Biochemist: The target is a type II toxin-antitoxin system RelE/ParE family toxin from an unclassified Endozoicomonas.

Target sequence: MQVIWEIRAEQDLVEYQDYIHQFNPEASIQVVDRIFARLDTLVDQPLTGKPGRIHGTREFAIPDLPWTLIYRMQEVNLIVVVLHHRRKKPFTE

Starting nanobody, numbered sequentially: QVQLVESGGGLVQAGGSLRLSCAASGSISSINAMGWYRQAPGKQRELVAAIYFEVRIIYADSVKGRFTLSRDNAKNTVYLQMNSLKPEDTAVYYCNVKNGRSYWGQGTQVTVSS

Structure prediction before any mutation:
Amino acid sequence: MQVIWEIRAEQDLVEYQDYIHQFNPEASIQVVDRIFARLDTLVDQPLTGKPGRIHGTREFAIPDLPWTLIYRMQEVNLIVVVLHHRRKKPFTE
Amino acid sequence: QVQLVESGGGLVQAGGSLRLSCAASGSISSINAMGWYRQAPGKQRELVAAIYFEVRIIYADSVKGRFTLSRDNAKNTVYLQMNSLKPEDTAVYYCNVKNGRSYWGQGTQVTVSS
Repeated sequence: MQVIWEIRAEQDLVEYQDYIHQFNPEASIQVVDRIFARLDTLVDQPLTGKPGRIHGTREFAIPDLPWTLIYRMQEVNLIVVVLHHRRKKPFTE
Repeated sequence: QVQLVESGGGLVQAGGSLRLSCAASGSISSINAMGWYRQAPGKQRELVAAIYFEVRIIYADSVKGRFTLSRDNAKNTVYLQMNSLKPEDTAVYYCNVKNGRSYWGQGTQVTVSS
């Protein structure tokens, strides 16, 4: 099964990696590695995600991380359409 | 769907140099990251160097100034130039490519003798 990241989802990942990198470069890499490791588990069982709020999508909250993969299935592909972080803003506190 | 071919490992004396290469082939639609990790016996796999989204290169603190990562986009190949090698650099080095999914090479041994 192939995984395709739509442009929006790639930009989300870049944005999150860039944000973390400003404070801890090694943590930024570890987060990316963990997201991809969880994506591999989702590919093995793609119905693990819940029906999503966006029509035609499913949502997979990544265990122990503040990210949710928003994805859809198309033939033999899993398509990541959004990578959502529960909290994006650096300062509310 | 992605095949990785690693080369360049071996035995070298401390202070020497090695150049690792990793060529990615197969269903290459987009590459989010390419890089090198290493694992010494009894230790966890750790980042050595990676290039993310074609622009950001990140090095582990222990290798900064000694190792240089470069990429040939036309060949989908990443290179790791390792200079001033130390016995502490002895490990199996794994290529990692993130192209939709994460793909790992089989590993190449680097042994640095004192």

Structural biologist: All structures and outcomes here are a model's predictions, unverified by measurement.

Biochemist: With S27->D and F53->N, is the nanobody predicted to hold on as well as before?

Structural biologist: No, less well, so we keep the starting design. In CDR2, F53 rests against the target's L13 and V14, whereas the smaller, polar asparagine only grazes V14 and Q17. In CDR1, position 27 loses its hydrogen bond to target Q2.

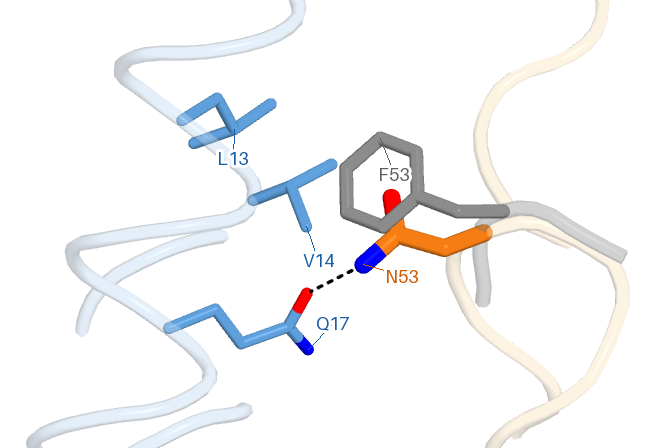
F53->N near target L13, V14 and Q17, with the old side chain gray, the new orange and target residues blue. Here and below, any dashes link polar atoms that lie close in one sampled model; a bond that most other predictions lack is treated as absent in the text.

Biochemist: Is E54->R, V55->G, R56->Y and I57->T, all in CDR2, an upgrade?

Structural biologist: Yes, a predicted upgrade, and it becomes the working design. The pose shifts. Unlike the glutamate, R54 engages the target, pairing with acidic E10 and touching I7. Position 56 trades a salt bridge to target D18 for packing against V14 and hydrogen bonds to Q17 and D18. Positions 55 and 57 make no lasting contact, but credit can't be divided.

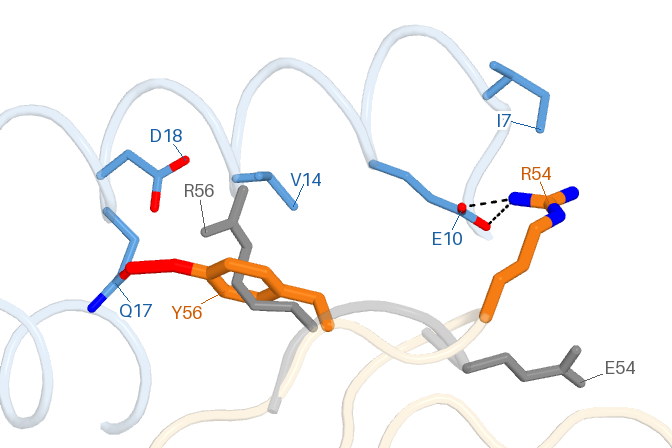
R56->Y and E54->R with target I7, E10, V14, Q17 and D18, the old binder overlaid on the new pose.

Biochemist: Briefly: Y52->F with N99->G, and binding?

Structural biologist: Predicted to impair it, so both are dropped. The binder shifts, and CDR2's ring at 52 moves from target V32 and F36 to Q17, S28 and I29. In CDR3, position 99 loses a backbone hydrogen bond with target V3.

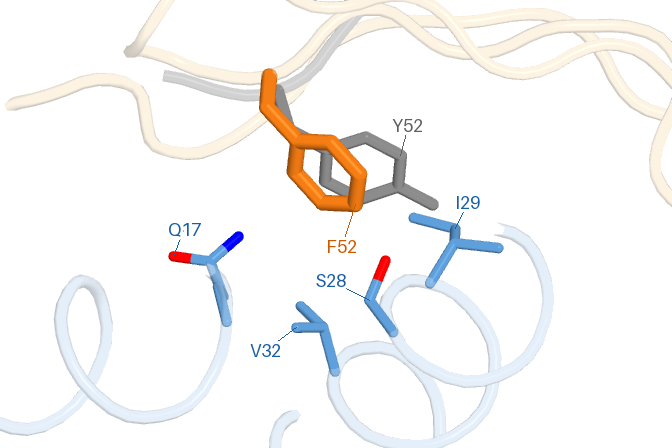
Y52->F with target Q17, S28, I29 and V32, the old binder overlaid on the new pose.

Biochemist: True or false: A33->I, I58->D and N99->Q would boost affinity.

Structural biologist: True, predicted affinity rises, and all three join the working design. In a shifted pose, CDR1's I33 reaches target F36, a hydrophobic contact alanine lacked, while Q99 makes a backbone hydrogen bond to target W5. CDR2's D58 still touches target I29 but sits near the like-charged D33, so it may be tolerated rather than helpful.

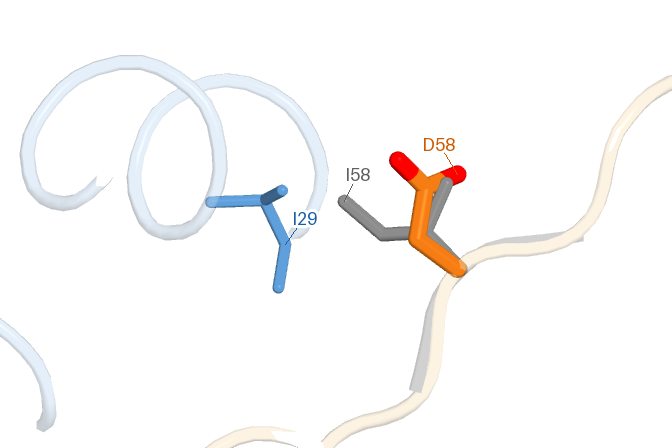
I58->D beside target I29, the old binder overlaid on the new pose.

Biochemist: Are I31->L and G100->P predicted to strengthen or weaken binding?

Structural biologist: To strengthen it, and both enter the working design. CDR3's glycine only brushes target V3, F36, L39 and D40; proline nestles against them all, plausibly filling space while stiffening the loop. CDR1's L31 keeps contact with target W5 and E10, though not F36.

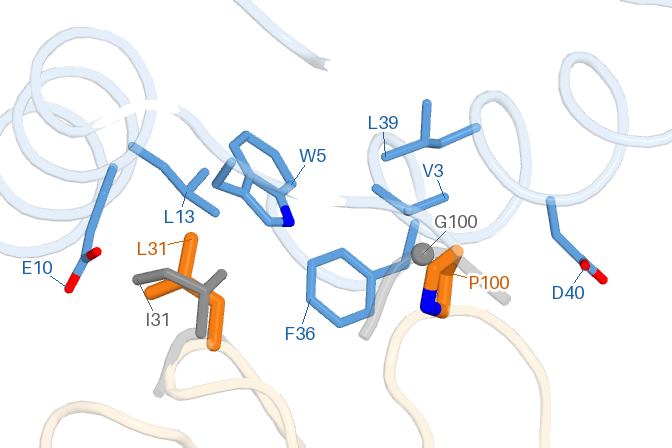
I31->L and G100->P with target V3, W5, E10, L13, F36, L39 and D40.

Biochemist: Categorise S27->Q, S30->G, Y52->D and P100->T: affinity-enhancing, reducing or neutral.

Structural biologist: Strongly affinity-reducing in the model, so they're discarded. Y52 now lies across target I29, V32 and D33, hydrogen-bonding to D33. Aspartate keeps only I29 and bonds to Q17 instead. T100 loses target F36, and Q27's new hydrogen bond to target Q2 evidently can't compensate.

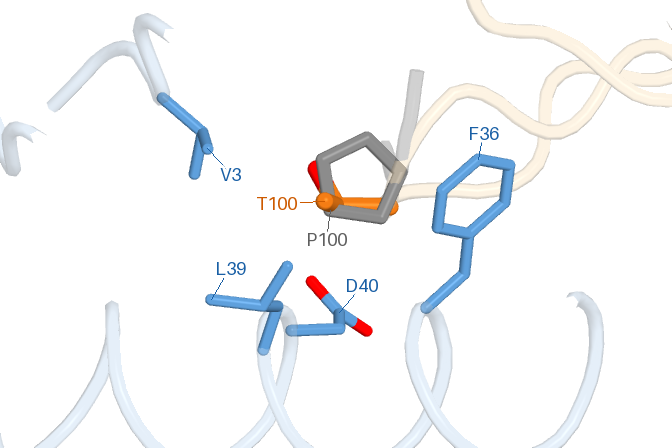
P100->T with target V3, F36, L39 and D40.

Biochemist: Does the variant with S30->R, F53->Y and R101->K hold on as well?

Structural biologist: No, its predicted grip is weaker, and we drop it. R30 gains a salt bridge to target E10, but Y53 leaves the hydrophobic patch of L13, V14, V32 and F36 that phenylalanine covers. CDR3's R101 pairs with target D40 and D44, whereas lysine, despite its charge, scarcely reaches D40.

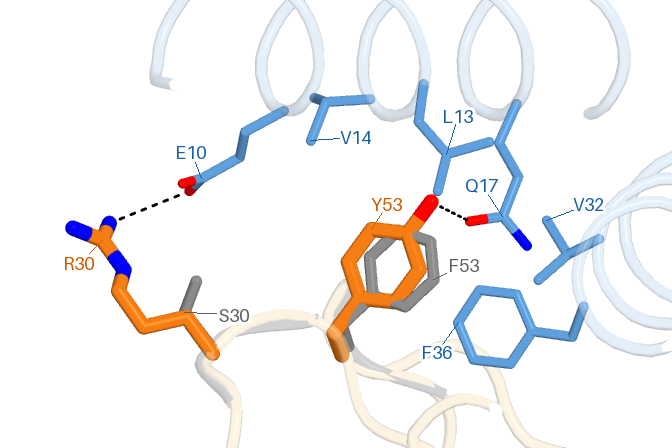
F53->Y and S30->R with target E10, L13, V14, Q17, V32 and F36.

Biochemist: Is Y56->Q, Q99->V and P100->W an upgrade over the working design?

Structural biologist: No, a large predicted downgrade, so none is kept. Q56 still touches target H21 but loses tyrosine's packing on Q17 and hydrogen bond to D18. Bulky W100 reaches target V43 yet gives up F36. Position 99 hardly engages either way.

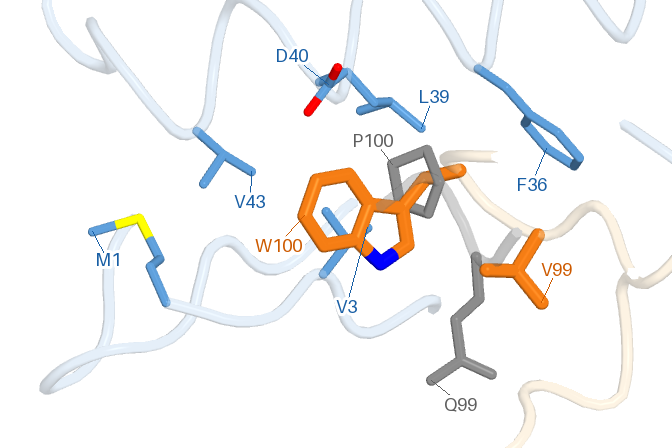
P100->W and Q99->V with target M1, V3, F36, L39, D40 and V43.

Biochemist: Briefly: S29->Y with Y52->F?

Structural biologist: Predicted to impair binding, so the working design stands. CDR1's Y29 gains contacts with target Q2 and I4. F52 keeps tyrosine's packing but has no hydroxyl to bond with target D33, a plausible cost.

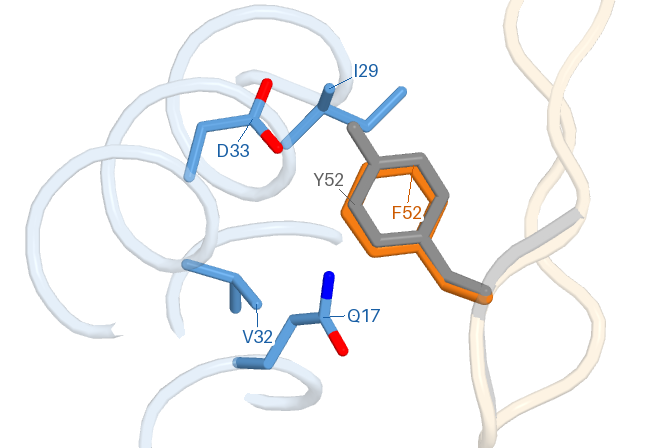
Y52->F with target Q17, I29, V32 and D33.

Biochemist: True or false: L31->W and Y56->N would raise affinity.

Structural biologist: False; predicted affinity falls sharply, and both are dropped. No reliable pose emerges, so contacts can't explain it. Tryptophan might crowd leucine's place beside target W5 and E10, and asparagine may be too short to replace tyrosine.

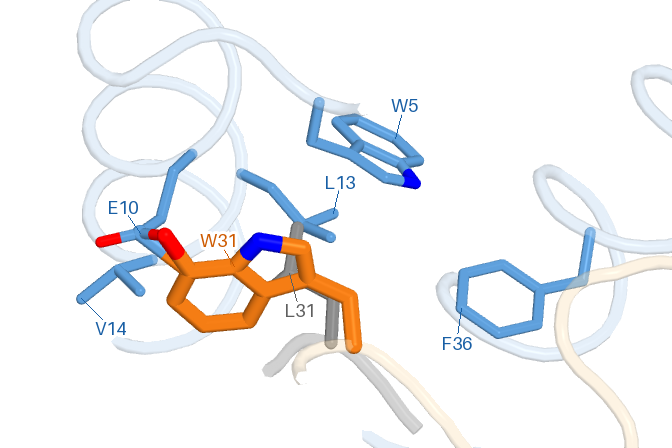
L31->W with target W5, E10, L13, V14 and F36.

Biochemist: Would I33->S, F53->Y and R101->E strengthen or weaken binding?

Structural biologist: They're predicted to weaken it greatly, and none stays. Again the model cannot place the binder with confidence. Conceivably serine forfeits packing on target F36, while glutamate is repelled by target D40 and D44.

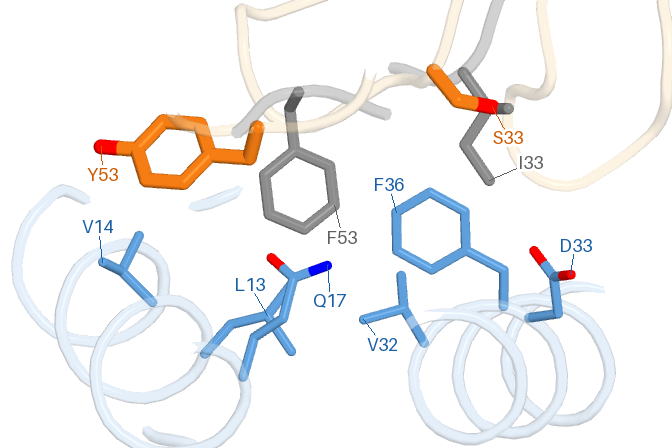
F53->Y and I33->S with target L13, V14, Q17, V32, D33 and F36.

Biochemist: How would you categorise S30->G, Y52->I and Y56->P?

Structural biologist: Strongly affinity-reducing, by prediction, so they're set aside. Both replacements for tyrosine still touch the target, but the hydrogen bonds to its D33 and D18 disappear. The binder's F53 also loses target L13 and V32.

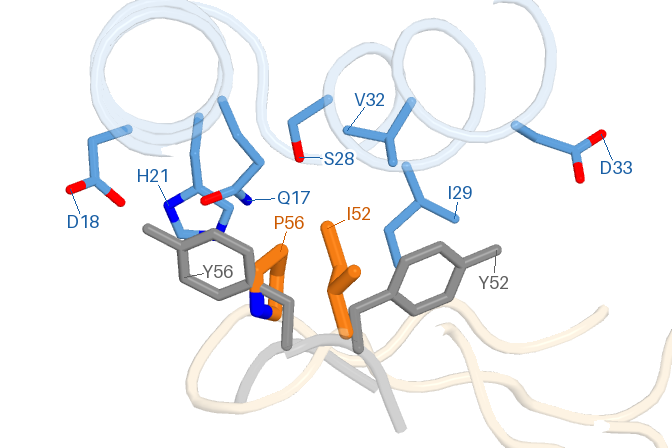
Y52->I and Y56->P with target Q17, D18, H21, S28, I29, V32 and D33.

Biochemist: With S29->N, L31->D and Q99->Y, does it hold on as well?

Structural biologist: No, far less well in the model, so we keep none. N29 and Y99 both hydrogen-bond to target E10, and Y99 packs against W5, L13 and F36. But D31 loses leucine's contacts, perhaps repelled by E10, and P100 leaves target F36 and L39. New contacts needn't offset lost ones.

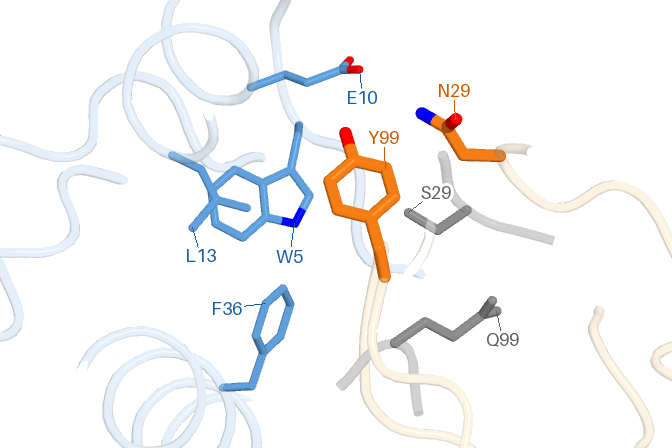
Q99->Y and S29->N with target W5, E10, L13 and F36.

Biochemist: Is S27->Y with Q99->N an upgrade?

Structural biologist: No, a predicted sideways move, leaving the working design unchanged. Y27 settles against target Q2 and I4, while N99, like glutamine, only skims V3. Both positions appear peripheral.

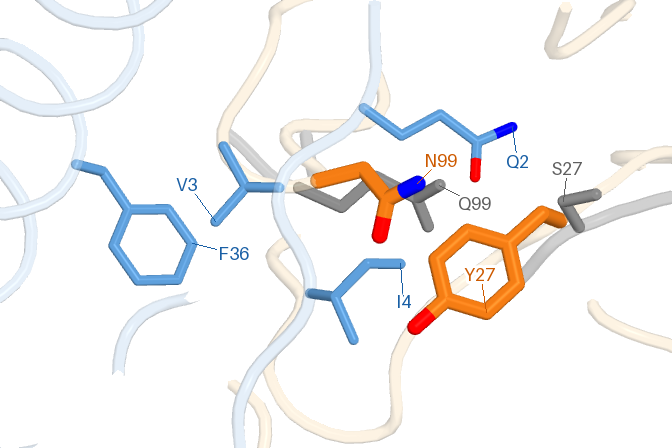
S27->Y and Q99->N with target Q2, V3, I4 and F36.

Biochemist: Briefly: S27->T, F53->R and P100->N?

Structural biologist: Predicted to impair binding, and not kept. The pose shifts, with charged R53 off the target's hydrophobic patch and T27 making no lasting contact. N100 exchanges proline's packing for hydrogen bonds to target V3 and W5.

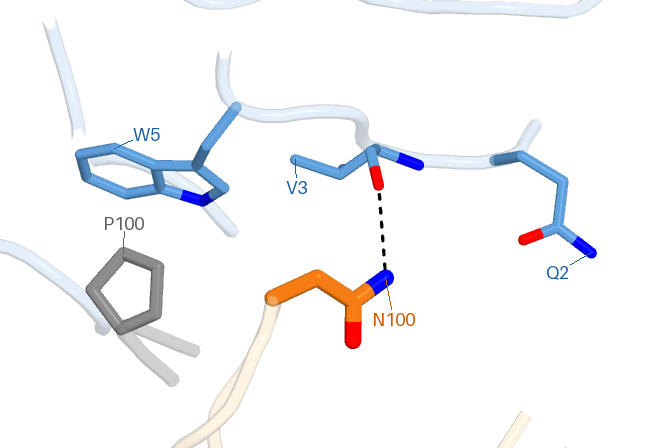
P100->N with target Q2, V3 and W5, the old binder overlaid on the new pose.

Biochemist: True or false: L31->K and P100->L would boost affinity.

Structural biologist: False; predicted affinity drops steeply, so both go. Without a dependable pose I can only speculate: lysine may suit target W5 poorly, and leucine lacks proline's compact rigidity.

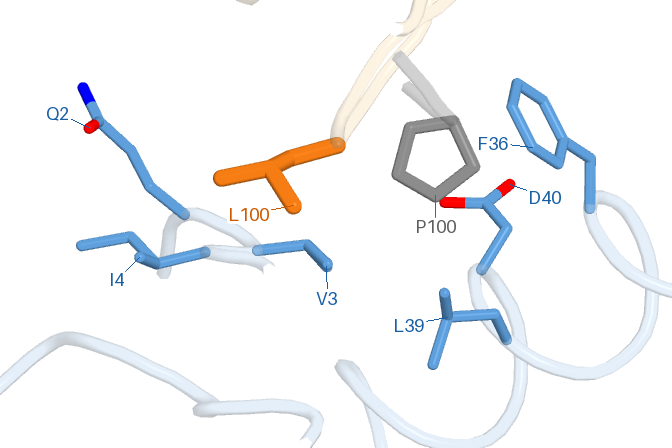
P100->L with target Q2, V3, I4, F36, L39 and D40, the variant overlaid on the earlier design's pose.

Biochemist: Do S29->D and F53->Y strengthen or weaken predicted binding?

Structural biologist: They weaken it and aren't kept. D29 only brushes target V3 and W5. Y53 retains target L13 and V14 and hydrogen-bonds to Q17, but loses V32 and F36, suggesting its hydroxyl fits that hydrophobic patch poorly.

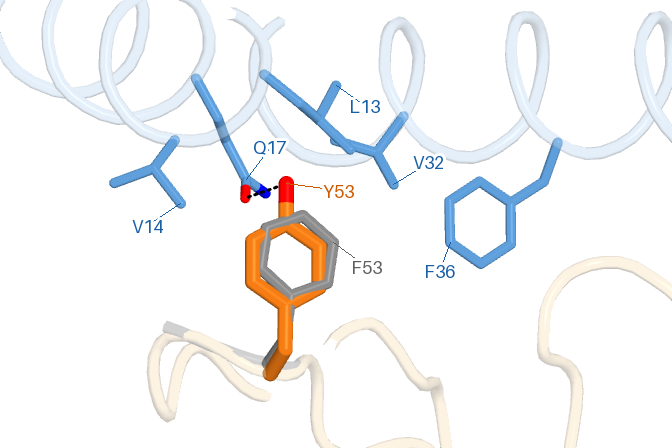
F53->Y with target L13, V14, Q17, V32 and F36.

Biochemist: Which design comes out best?

Structural biologist: The one carrying I31->L, A33->I, E54->R, V55->G, R56->Y, I57->T, I58->D, N99->Q and G100->P, predicted to bind far better than the start: QVQLVESGGGLVQAGGSLRLSCAASGSISSLNIMGWYRQAPGKQRELVAAIYFRGYTDYADSVKGRFTLSRDNAKNTVYLQMNSLKPEDTAVYYCNVKQPRSYWGQGTQVTVSS

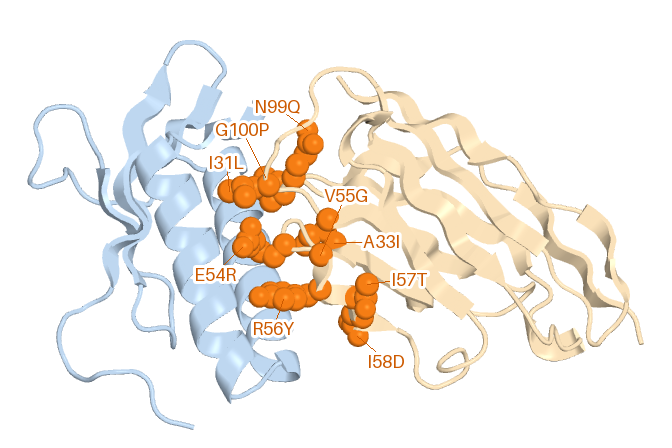
The final complex, target pale blue and binder pale orange, with side chains that differ from the start as orange spheres.

Biochemist: What does this target want from a binder?

Structural biologist: The predictions favor hydrophobic packing bordered by polar partners for its acidic residues, though edits came in groups, so individual roles are inferred. Binder F53 covers target L13, V14, V32 and F36; I33 and K98 also meet F36; L31 rests on W5; and compact P100 fits against V3, F36 and L39.

Around these, the binder's Y52 and Y56 combine ring packing with hydrogen bonds to target D33 and D18, while arginines at 54 and 101 pair with target D18 and with D40 and D44, respectively.

The predictions argue against polar groups at binder position 53, charge or extra bulk at 31, replacing P100 or R101, losing either tyrosine, and trading central packing for peripheral contacts.